# An antibody Fv against a ribonuclease P protein

The starting design was an antibody Fv seated across a helix, a β-sheet and a basic loop of its target, the ribonuclease P protein component of *Porphyromonas macacae*. None of these binders was made or assayed; all structures and outcomes were computed.

Target: MEPDKSPNTLTKAERLYLRDEIKDLFSNGKSFITYPLRVVYLLSDTPLQGVRCRIMVAVPKKRFKRAVKRNRIKRLIRESYRKNKHSWIAYLENNNKFAKVAFTMVGENLPDYKTIENAIKKTLYKIETQTLE

Starting design: VH: QVQLLESGGGLVQPGGSLRLSCAASGFDFDLVDMSWVRQAPGKGLEWVSGIIGGFDYPYYADSVKGRFTISRDNSKNTLYLQMNSLRAEDTAVYYCARTIPGEIQLGAFDYWGQGTLVTVSS VL: QSVLTQPPSASGTPGQRVTISCSGSSSNIGRNHVSWYQQLPGTAPKLLIYKNNERPSGVPDRFSGSKSGTSASLAISGLQSEDEADYYCSAWDRSLSEGVFGGGTKLTVL

Structure prediction before any mutation:
């Protein structure tokens, strides 16, 4: 966890790292693709302490063998979420819901911020508007 | 031309260990959910263990927890099942199976290997 | 014994429609997608149905799936002799955090 010196940094409470929470997400969650990302998410009534949503980010080593590139992609995803999360958090508050969301990179090429931001925006919109299954 | 090829089965005594391998080709192995499913002679299918692609988080059937370990080596496109403390009831054909891409949960196995036989007998 | 309950056998004559039931609970079929598998003697299982009613490429449309509440059904219309096989339903079980299978149904074509 990195101490938050900026209003746009993700706090530790917003990160999904506890084994039982990750297991719950992958056992009970739903998955879809907003290229270049694969998303697994779970909406529930079970409270998260101090936050409405926790996220995790993965970048596969096979596609991006250099740690510098993987860390850059992770940063792009976290930064994009941080900058675009406010209406999503309001949605969760208004519906008294809590969420866990996992992102992984399925694209082959190193993305730019605009590409990742579009995918994050589409992801949050799809979760908010998804009423089936 | 998705291919899955299991190996490592054989005869082992109770309490022994085996490591099964599944060589995968024809798809983006590290991003796909994979499972081991077994079938005892004359019996039905039993899911044993699975691993989530991209995140590599494992799940285990209660009957094998603490004894079996699923893992994958993405550089070799190979899925593994380490089986320790083997029992007679672990005797089965073990299949490597791939979850159809885009499915949200472990299951929906669109490709299966040929299976490898594990016999636990004294 | 099996978390999902299937009849142990089913039969029909060529050209008939047969159905195979699969009964589960709210922790599996009730909340999660059902898949169906065909297993011919001496072979690995083959996926027939996923997402309750979707057919993978290469599976004839005479195979269909449905789900209602905590139960699922596989229907085979225009029954053919090569449909003689074992059939399994499967789903993820949320409470167990496991994949689960039915006990299997042996289909005989008379």
């Amino acid at each position: 966890m990195e101490p938050d010196k900026s209003p746009n940094t993700l706090t530790k409470a917003e990160r999904l790292y506890l084994r039982d929470e990750i297991k719950d997400l992958f056992s009970n969650g739903k998955s879809f693709i907003t290229y270049p990302l694969r998303v697994v998410y779970l909406l529930s009534d079970t409270p998260l302490q101090g936050v409405r949503c926790r996220i995790m980010v993965a970048v596969p080593k096979k596609r991006f063998k250099r740690a510098v590139k993987r860390n850059r992609i992770k940063r792009l995803i976290r930064e994009s979420y941080r900058k675009n999360k406010h209406s999503w958090i309001a949605y969760l508050e208004n519906n008294n819901k809590f969420a866990k969301v996992a992102f992984t990179m399925v694209g082959e090429n190193l993305p730019d911020y605009k590409t990742i931001e579009n995918a994050i925006k589409k992801t949050l919109y799809k979760i908010e508007t998804q009423t089936l299954e | 031309q998705v291919q899955l090829l299991e190996s490592g089965g054989g005869l082992v005594q109770p309490g022994g260990s085996l490591r099964l391998s599944c060589a995968a080709s024809g798809f983006d192995f590290d991003l796909v959910d994979m499972s081991w499913v077994r079938q005892a002679p004359g019996k039905g299918l039993e899911w044993v263990s699975g691993i989530i692609g991209g995140f590599d988080y494992p799940y285990y059937a209660d009957s094998v927890k603490g004894r079996f370990t699923i893992s994958r080596d993405n550089s070799k496109n190979t899925l593994y099942l380490q089986m320790n403390s083997l029992r007679a009831e672990d005797t089965a054909v073990y299949y490597c199976a791939r979850t159809i891409p885009g499915e949200i949960q472990l299951g929906a196995f669109d490709y299966w290997g040929q299976g490898t036989l594990v016999t636990v007998s004294s | 014994q099996s978390v999902l309950t299937q009849p142990p056998s089913a039969s029909g004559t060529p050209g008939q429609r047969v159905t195979i039931s699969c009964s589960g609970s709210s922790s599996n079929i009730g909340r999660n997608h059902v898949s169906w598998y065909q297993q011919l003697p001496g072979t690995a299982p083959k996926l027939l149905i996923y997402k309750n009613n979707e057919r993978p490429s290469g599976v004839p449309d005479r195979f269909s799936g449905s789900k209602s509440g905590t139960s699922a059904s596989l229907a085979i219309s225009g029954l053919q002799s090569e449909d003689e096989a074992d059939y399994y339903c499967s789903a993820w079980d949320r409470s167990l955090s496991e994949g689960v299978f039915g006990g299997g149904t042996k289909l005989t074509v008379l």

Numbering is sequential along each chain. Binder residues are marked heavy or light, and unmarked residues belong to the target.

CDR-H2 gathered nonpolar side chains around F26 on the helix and reached onto the sheet. CDR-H1 paired aspartates with R38 and R63, CDR-H3 lay against K30 and S31, and CDR-L3 hydrogen-bonded to S27 and N28. Each variant was built on, and compared with, the best design so far, called the working design.

## The helix, the sheet and the basic loop

The first variant, heavy D30→E/Y57→N, altered an aspartate resting on K62 and a tyrosine covering I22 and F26. Predicted target engagement fell sharply. No reliable pose emerged, so the effects of the longer acid and the missing ring could not be told apart.

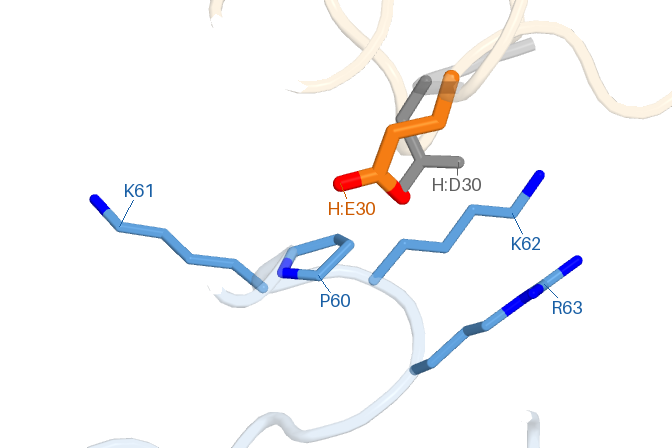
Heavy D30→E near K62 and R63, with the old side chain gray, the new one orange and target residues blue. These views use one predicted model apiece and draw its polar contacts as dashes; the text counts only contacts that most of the models share.

Heavy F55→Y added a hydroxyl to a ring lying among F26, A58, A102, F103 and T104. In the modelled complex, this variant bound far less favorably than the working design. Its placement was uncertain, but this largely nonpolar site probably had little room for the hydroxyl, or no partner to repay its loss of water.

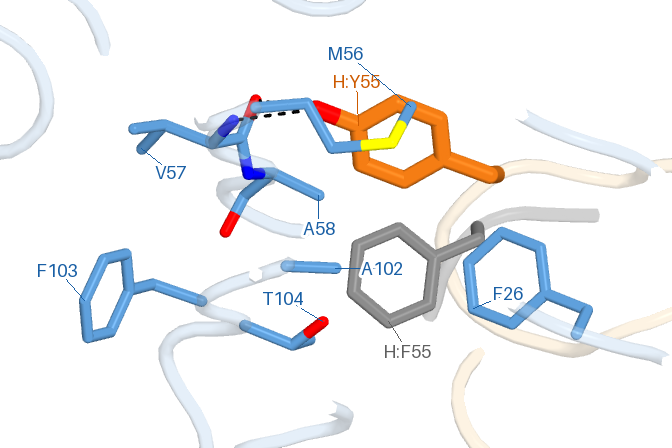
Heavy F55→Y among F26, A58, A102 and T104.

Heavy D30→E/D33→L/Y57→R changed, respectively, the contact with K62, the salt bridge to R38 and the ring over I22 and F26. The set was predicted to be strongly affinity-reducing and gave no dependable structure. Removing an acid and adding a base plausibly suited this positively charged surface poorly.

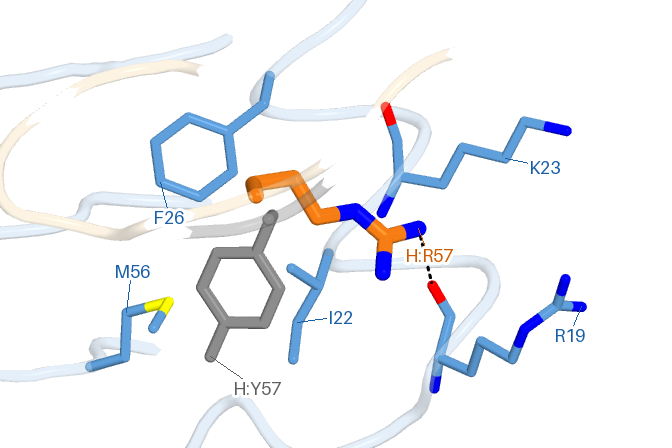
Heavy Y57→R beside R19, I22, K23 and F26.

Heavy L31→W enlarged a residue that touched R63 and V106 and hydrogen-bonded through its backbone to R38. With tryptophan, the binder was predicted to rank above the working design, and it took over that role. The backbone bond persisted while the indole lay against I33 and V106, suggesting that a broad ring covered this nonpolar patch better.

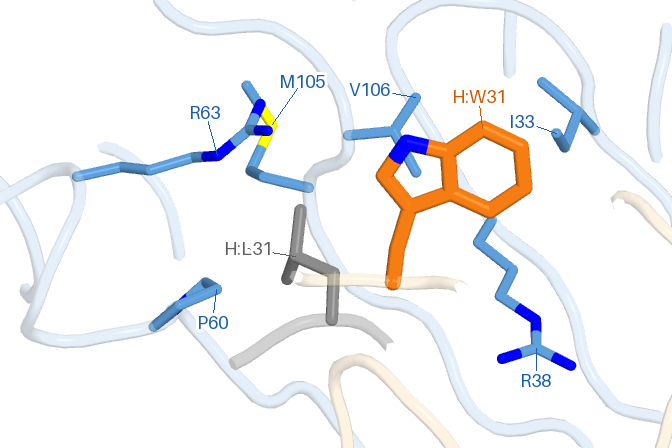
Heavy L31→W near I33, R38, R63 and V106.

Heavy W31→F/I104→P/L106→A replaced that indole, an isoleucine against K30 and S31, and a leucine grazing G29. Computed engagement was reduced. Heavy F31 kept the backbone bond and met R63, M105 and V106, but not I33; heavy P104 only brushed G29, and heavy A106 made no lasting contact. Thinner packing may have outweighed new hydrogen bonds elsewhere, to T104 and N28.

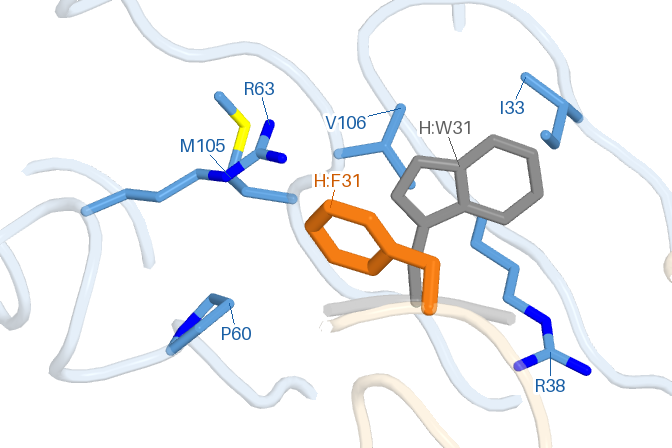
Heavy W31→F near I33, R63, M105 and V106.

Heavy F55→Y/light R94→Q changed the ring between F26 and the sheet, along with an arginine bonded to the backbone of N28. Modelled binding was far less favorable, and the pose was unresolved. The tyrosine had been costly by itself, so little could be inferred about the glutamine.

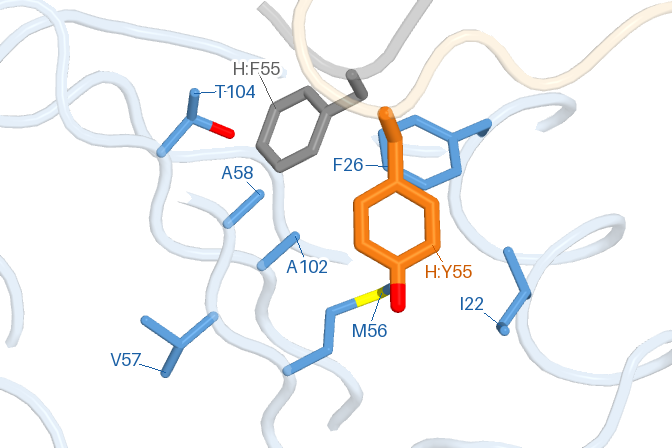
Heavy F55→Y near F26, M56, A58 and A102.

Heavy D28→Y/D33→E/G53→A altered two aspartates, paired with R63 and R38 respectively, and a glycine whose backbone bonded to R38. The combination was computed to lower affinity greatly. Without a trustworthy pose, disturbed pairing with the two arginines remained only a plausible explanation.

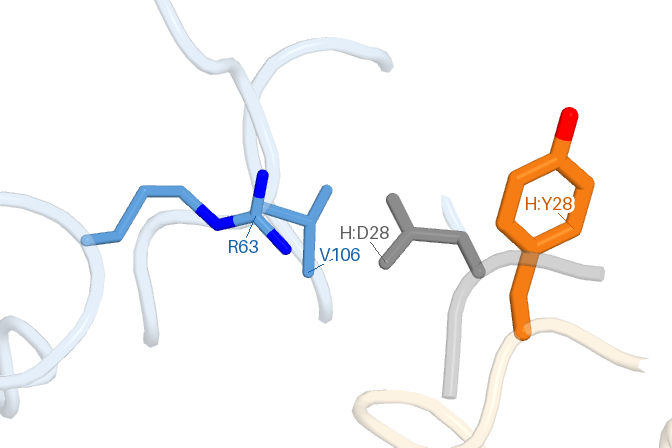
Heavy D28→Y beside R63 and V106.

## The helix face and the CDR-H3 edge

Heavy Y57→F/heavy I104→V/light S97→G trimmed three side chains: the first lay on I22, K23 and F26, the second on K30 and S31, and the third skimmed S27. This binder was predicted to rank far above the working design, and all three substitutions were carried forward.

Heavy F57 kept its helix contacts and added R19, the backbone of heavy V104 bonded to R38, and light G97 still skimmed S27. Heavy D30 exchanged a salt bridge to R63 for contacts with P60 and the K62 backbone, while heavy G53 lost its bond to R38. The interface seemed to have resettled as a whole, and no single substitution could be credited.

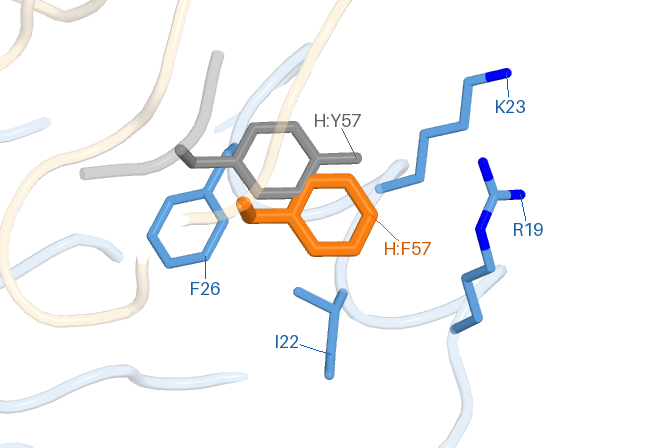
Heavy Y57→F against R19, I22, K23 and F26.

Heavy F55→M/F57→M/V104→Q replaced the rings on the sheet and helix, plus the valine bonded to R38. Predicted engagement dropped steeply. Heavy M55 reached only F26 and M56, heavy M57 lost R19 and F26, and the backbone of heavy Q104 bonded to S31 instead. The flexible methionines apparently filled the space around F26 less well.

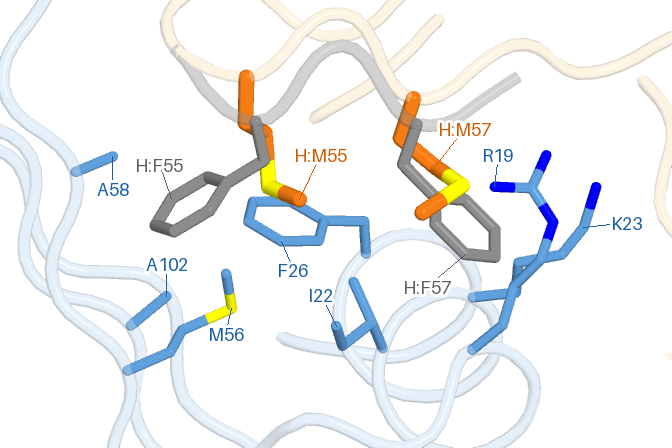
Heavy F55→M/F57→M around I22, K23, F26 and M56.

Heavy W31→F/V104→P/Q105→P changed the indole, by then on R38 and V106, the same valine, and a glutamine bonded to S31 and the backbones of F26 and G29. In the model, the variant bound far less favorably. Heavy F31 still met V106, but heavy P104 lost the R38 bond, and heavy P105 touched F26 and V40 without hydrogen bonding. Proline has neither a backbone NH nor a polar side chain, which probably helped dismantle this network.

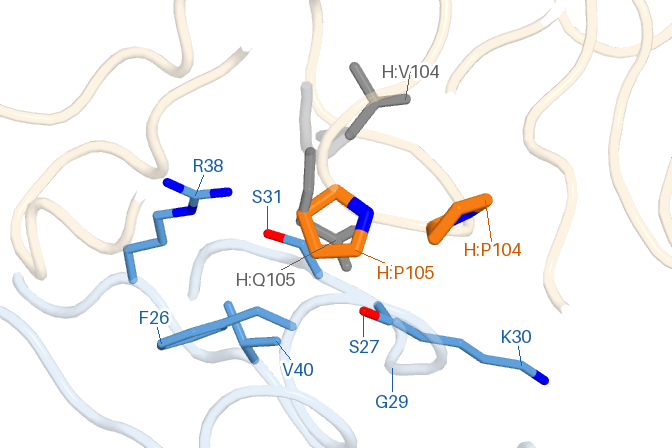
Heavy V104→P/Q105→P near F26, G29, S31 and R38.

## Around F26 and S27

Heavy I52→K/heavy F55→E/light W92→H put charges at two positions touching F26 and replaced a tryptophan hydrogen-bonded to S27. The prediction was strongly affinity-reducing, with no settled pose. Burying charges against a phenyl ring was a likely penalty.

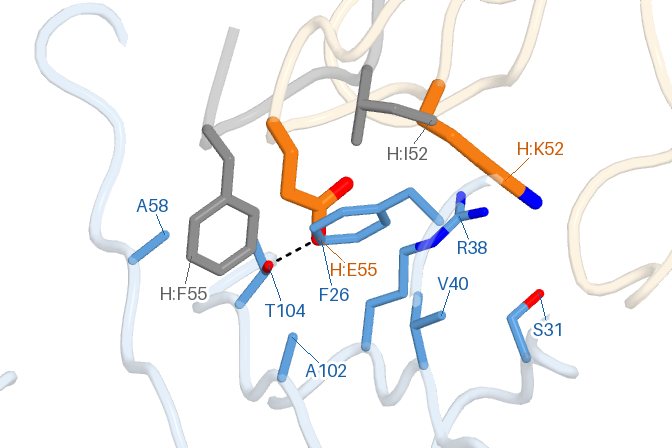
Heavy I52→K/F55→E near F26, R38, A58 and A102.

Heavy D28→S/F55→D/V104→H exchanged the acid paired with R63, the ring on the sheet and the valine bonded to R38. The binder was expected to rank far below the working design and could not be placed reliably. Losing a salt bridge and putting a carboxylate in a nonpolar site could both have contributed.

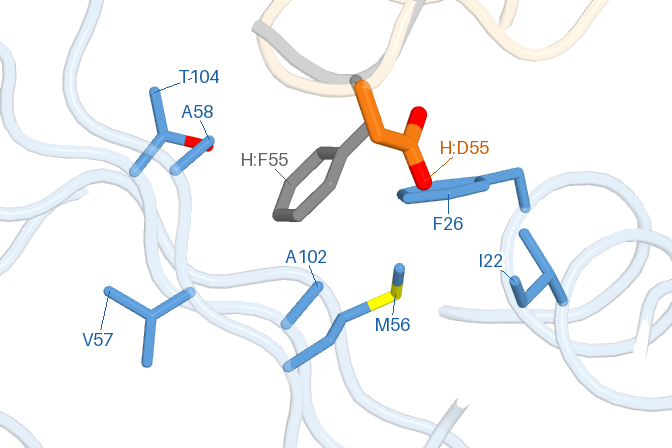
Heavy F55→D, laid onto the earlier design's pose, near F26, M56 and A58.

Heavy I52→E/Y59→R changed two neighbors of F26, of which the tyrosine also bonded to the backbones of K23 and S27. Computed engagement was greatly reduced. The geometry remained uncertain, but charge around F26 again appeared unfavorable, even with heavy F55 intact.

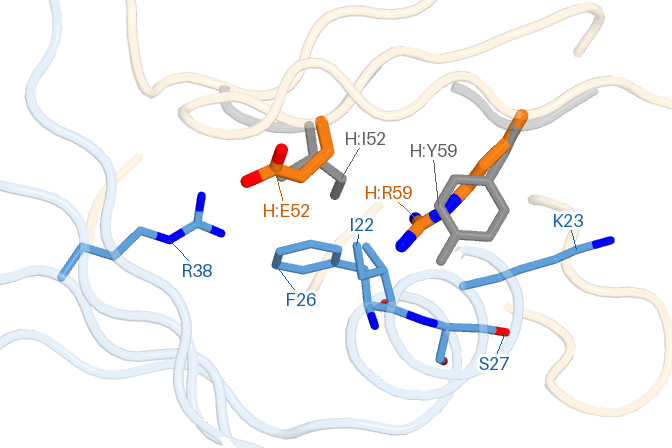
Heavy I52→E/Y59→R, laid onto the earlier design's pose, beside K23, F26 and S27.

Heavy I52→M/heavy F55→N/light R94→F altered two contacts with F26 and a hydrogen bond to N28. Modelled binding was much weaker, and no convincing pose was found. A small polar amide was probably a poor replacement for the phenyl ring, although its effect was not isolated.

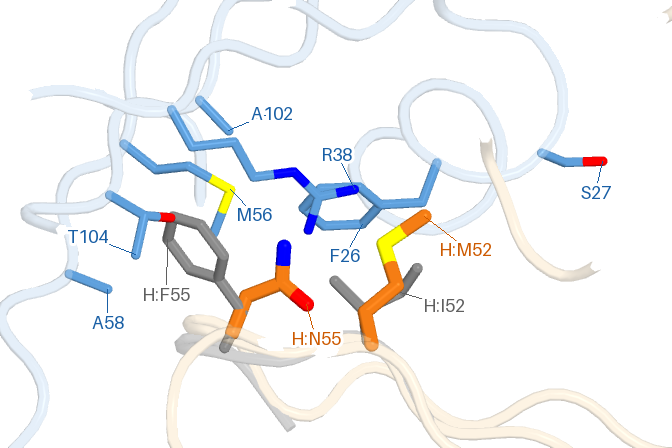
Heavy I52→M/F55→N, laid onto the earlier design's pose, near F26, M56 and A102.

Heavy F29→I/heavy F55→W/light W92→E changed a residue with no stable target contact, the ring on the sheet and the indole on S27. The set was predicted to reduce affinity severely, leaving the complex poorly defined. Tryptophan may have crowded the sheet site, though lost S27 contacts or a reshaped CDR-H1 were also possible causes.

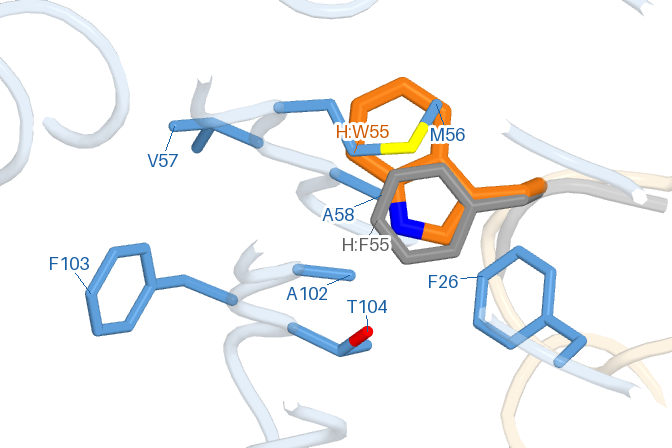
Heavy F55→W, laid onto the earlier design's pose, among F26, A58, A102 and F103.

Heavy F57→V/light H33→Y replaced the ring spanning R19, I22, K23 and F26, and a histidine that only grazed E133. With this pair, the binder was predicted to rank above the working design, and both substitutions were kept. Heavy V57 retained all but R19, while light Y33 had no persistent contact. K23 gained a hydrogen bond to the backbone of heavy P58 and no longer lay near the like charge of heavy K65. A better setting for that lysine may explain the gain, which could not be assigned to either substitution alone.

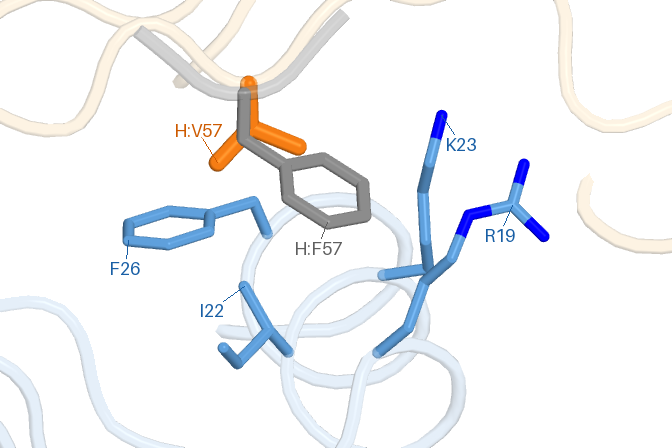
Heavy F57→V beside R19, I22, K23 and F26.

## The interface as a whole

This last variant was the best overall, with predicted binding far better than at the start. It carried heavy L31→W/Y57→V/I104→V and light H33→Y/S97→G.

Final design: VH: QVQLLESGGGLVQPGGSLRLSCAASGFDFDWVDMSWVRQAPGKGLEWVSGIIGGFDVPYYADSVKGRFTISRDNSKNTLYLQMNSLRAEDTAVYYCARTIPGEVQLGAFDYWGQGTLVTVSS VL: QSVLTQPPSASGTPGQRVTISCSGSSSNIGRNYVSWYQQLPGTAPKLLIYKNNERPSGVPDRFSGSKSGTSASLAISGLQSEDEADYYCSAWDRSLGEGVFGGGTKLTVL

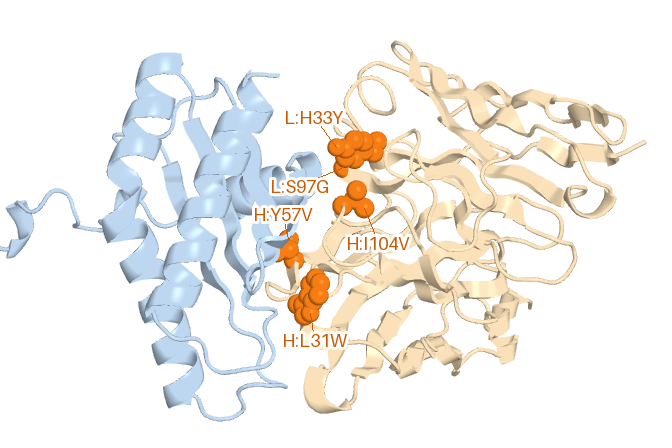
The final complex, with the target pale blue, the binder pale orange and side chains that differ from the start as orange spheres.

The predictions favored a nonpolar center around F26: phenylalanine at heavy 55 against the sheet, isoleucine at heavy 52, and tyrosine at heavy 59, which also bonded to the helix backbone. Heavy 57 suited a hydrophobic side chain but needed no ring. Tryptophan at heavy 31, over I33 and V106, was the only gain traced to one substitution.

Around that center, the favored designs kept aspartates at heavy 28 and 33 for R63 and R38, a compact valine at heavy 104, a hydrogen-bonding glutamine at heavy 105, and light W92 and R94 for S27 and N28. The predictions argued most directly against replacing heavy F55, even with tyrosine. On the less certain evidence of combined substitutions, they also disfavored charges around F26, loss of the paired aspartates, and proline at heavy 104 or 105.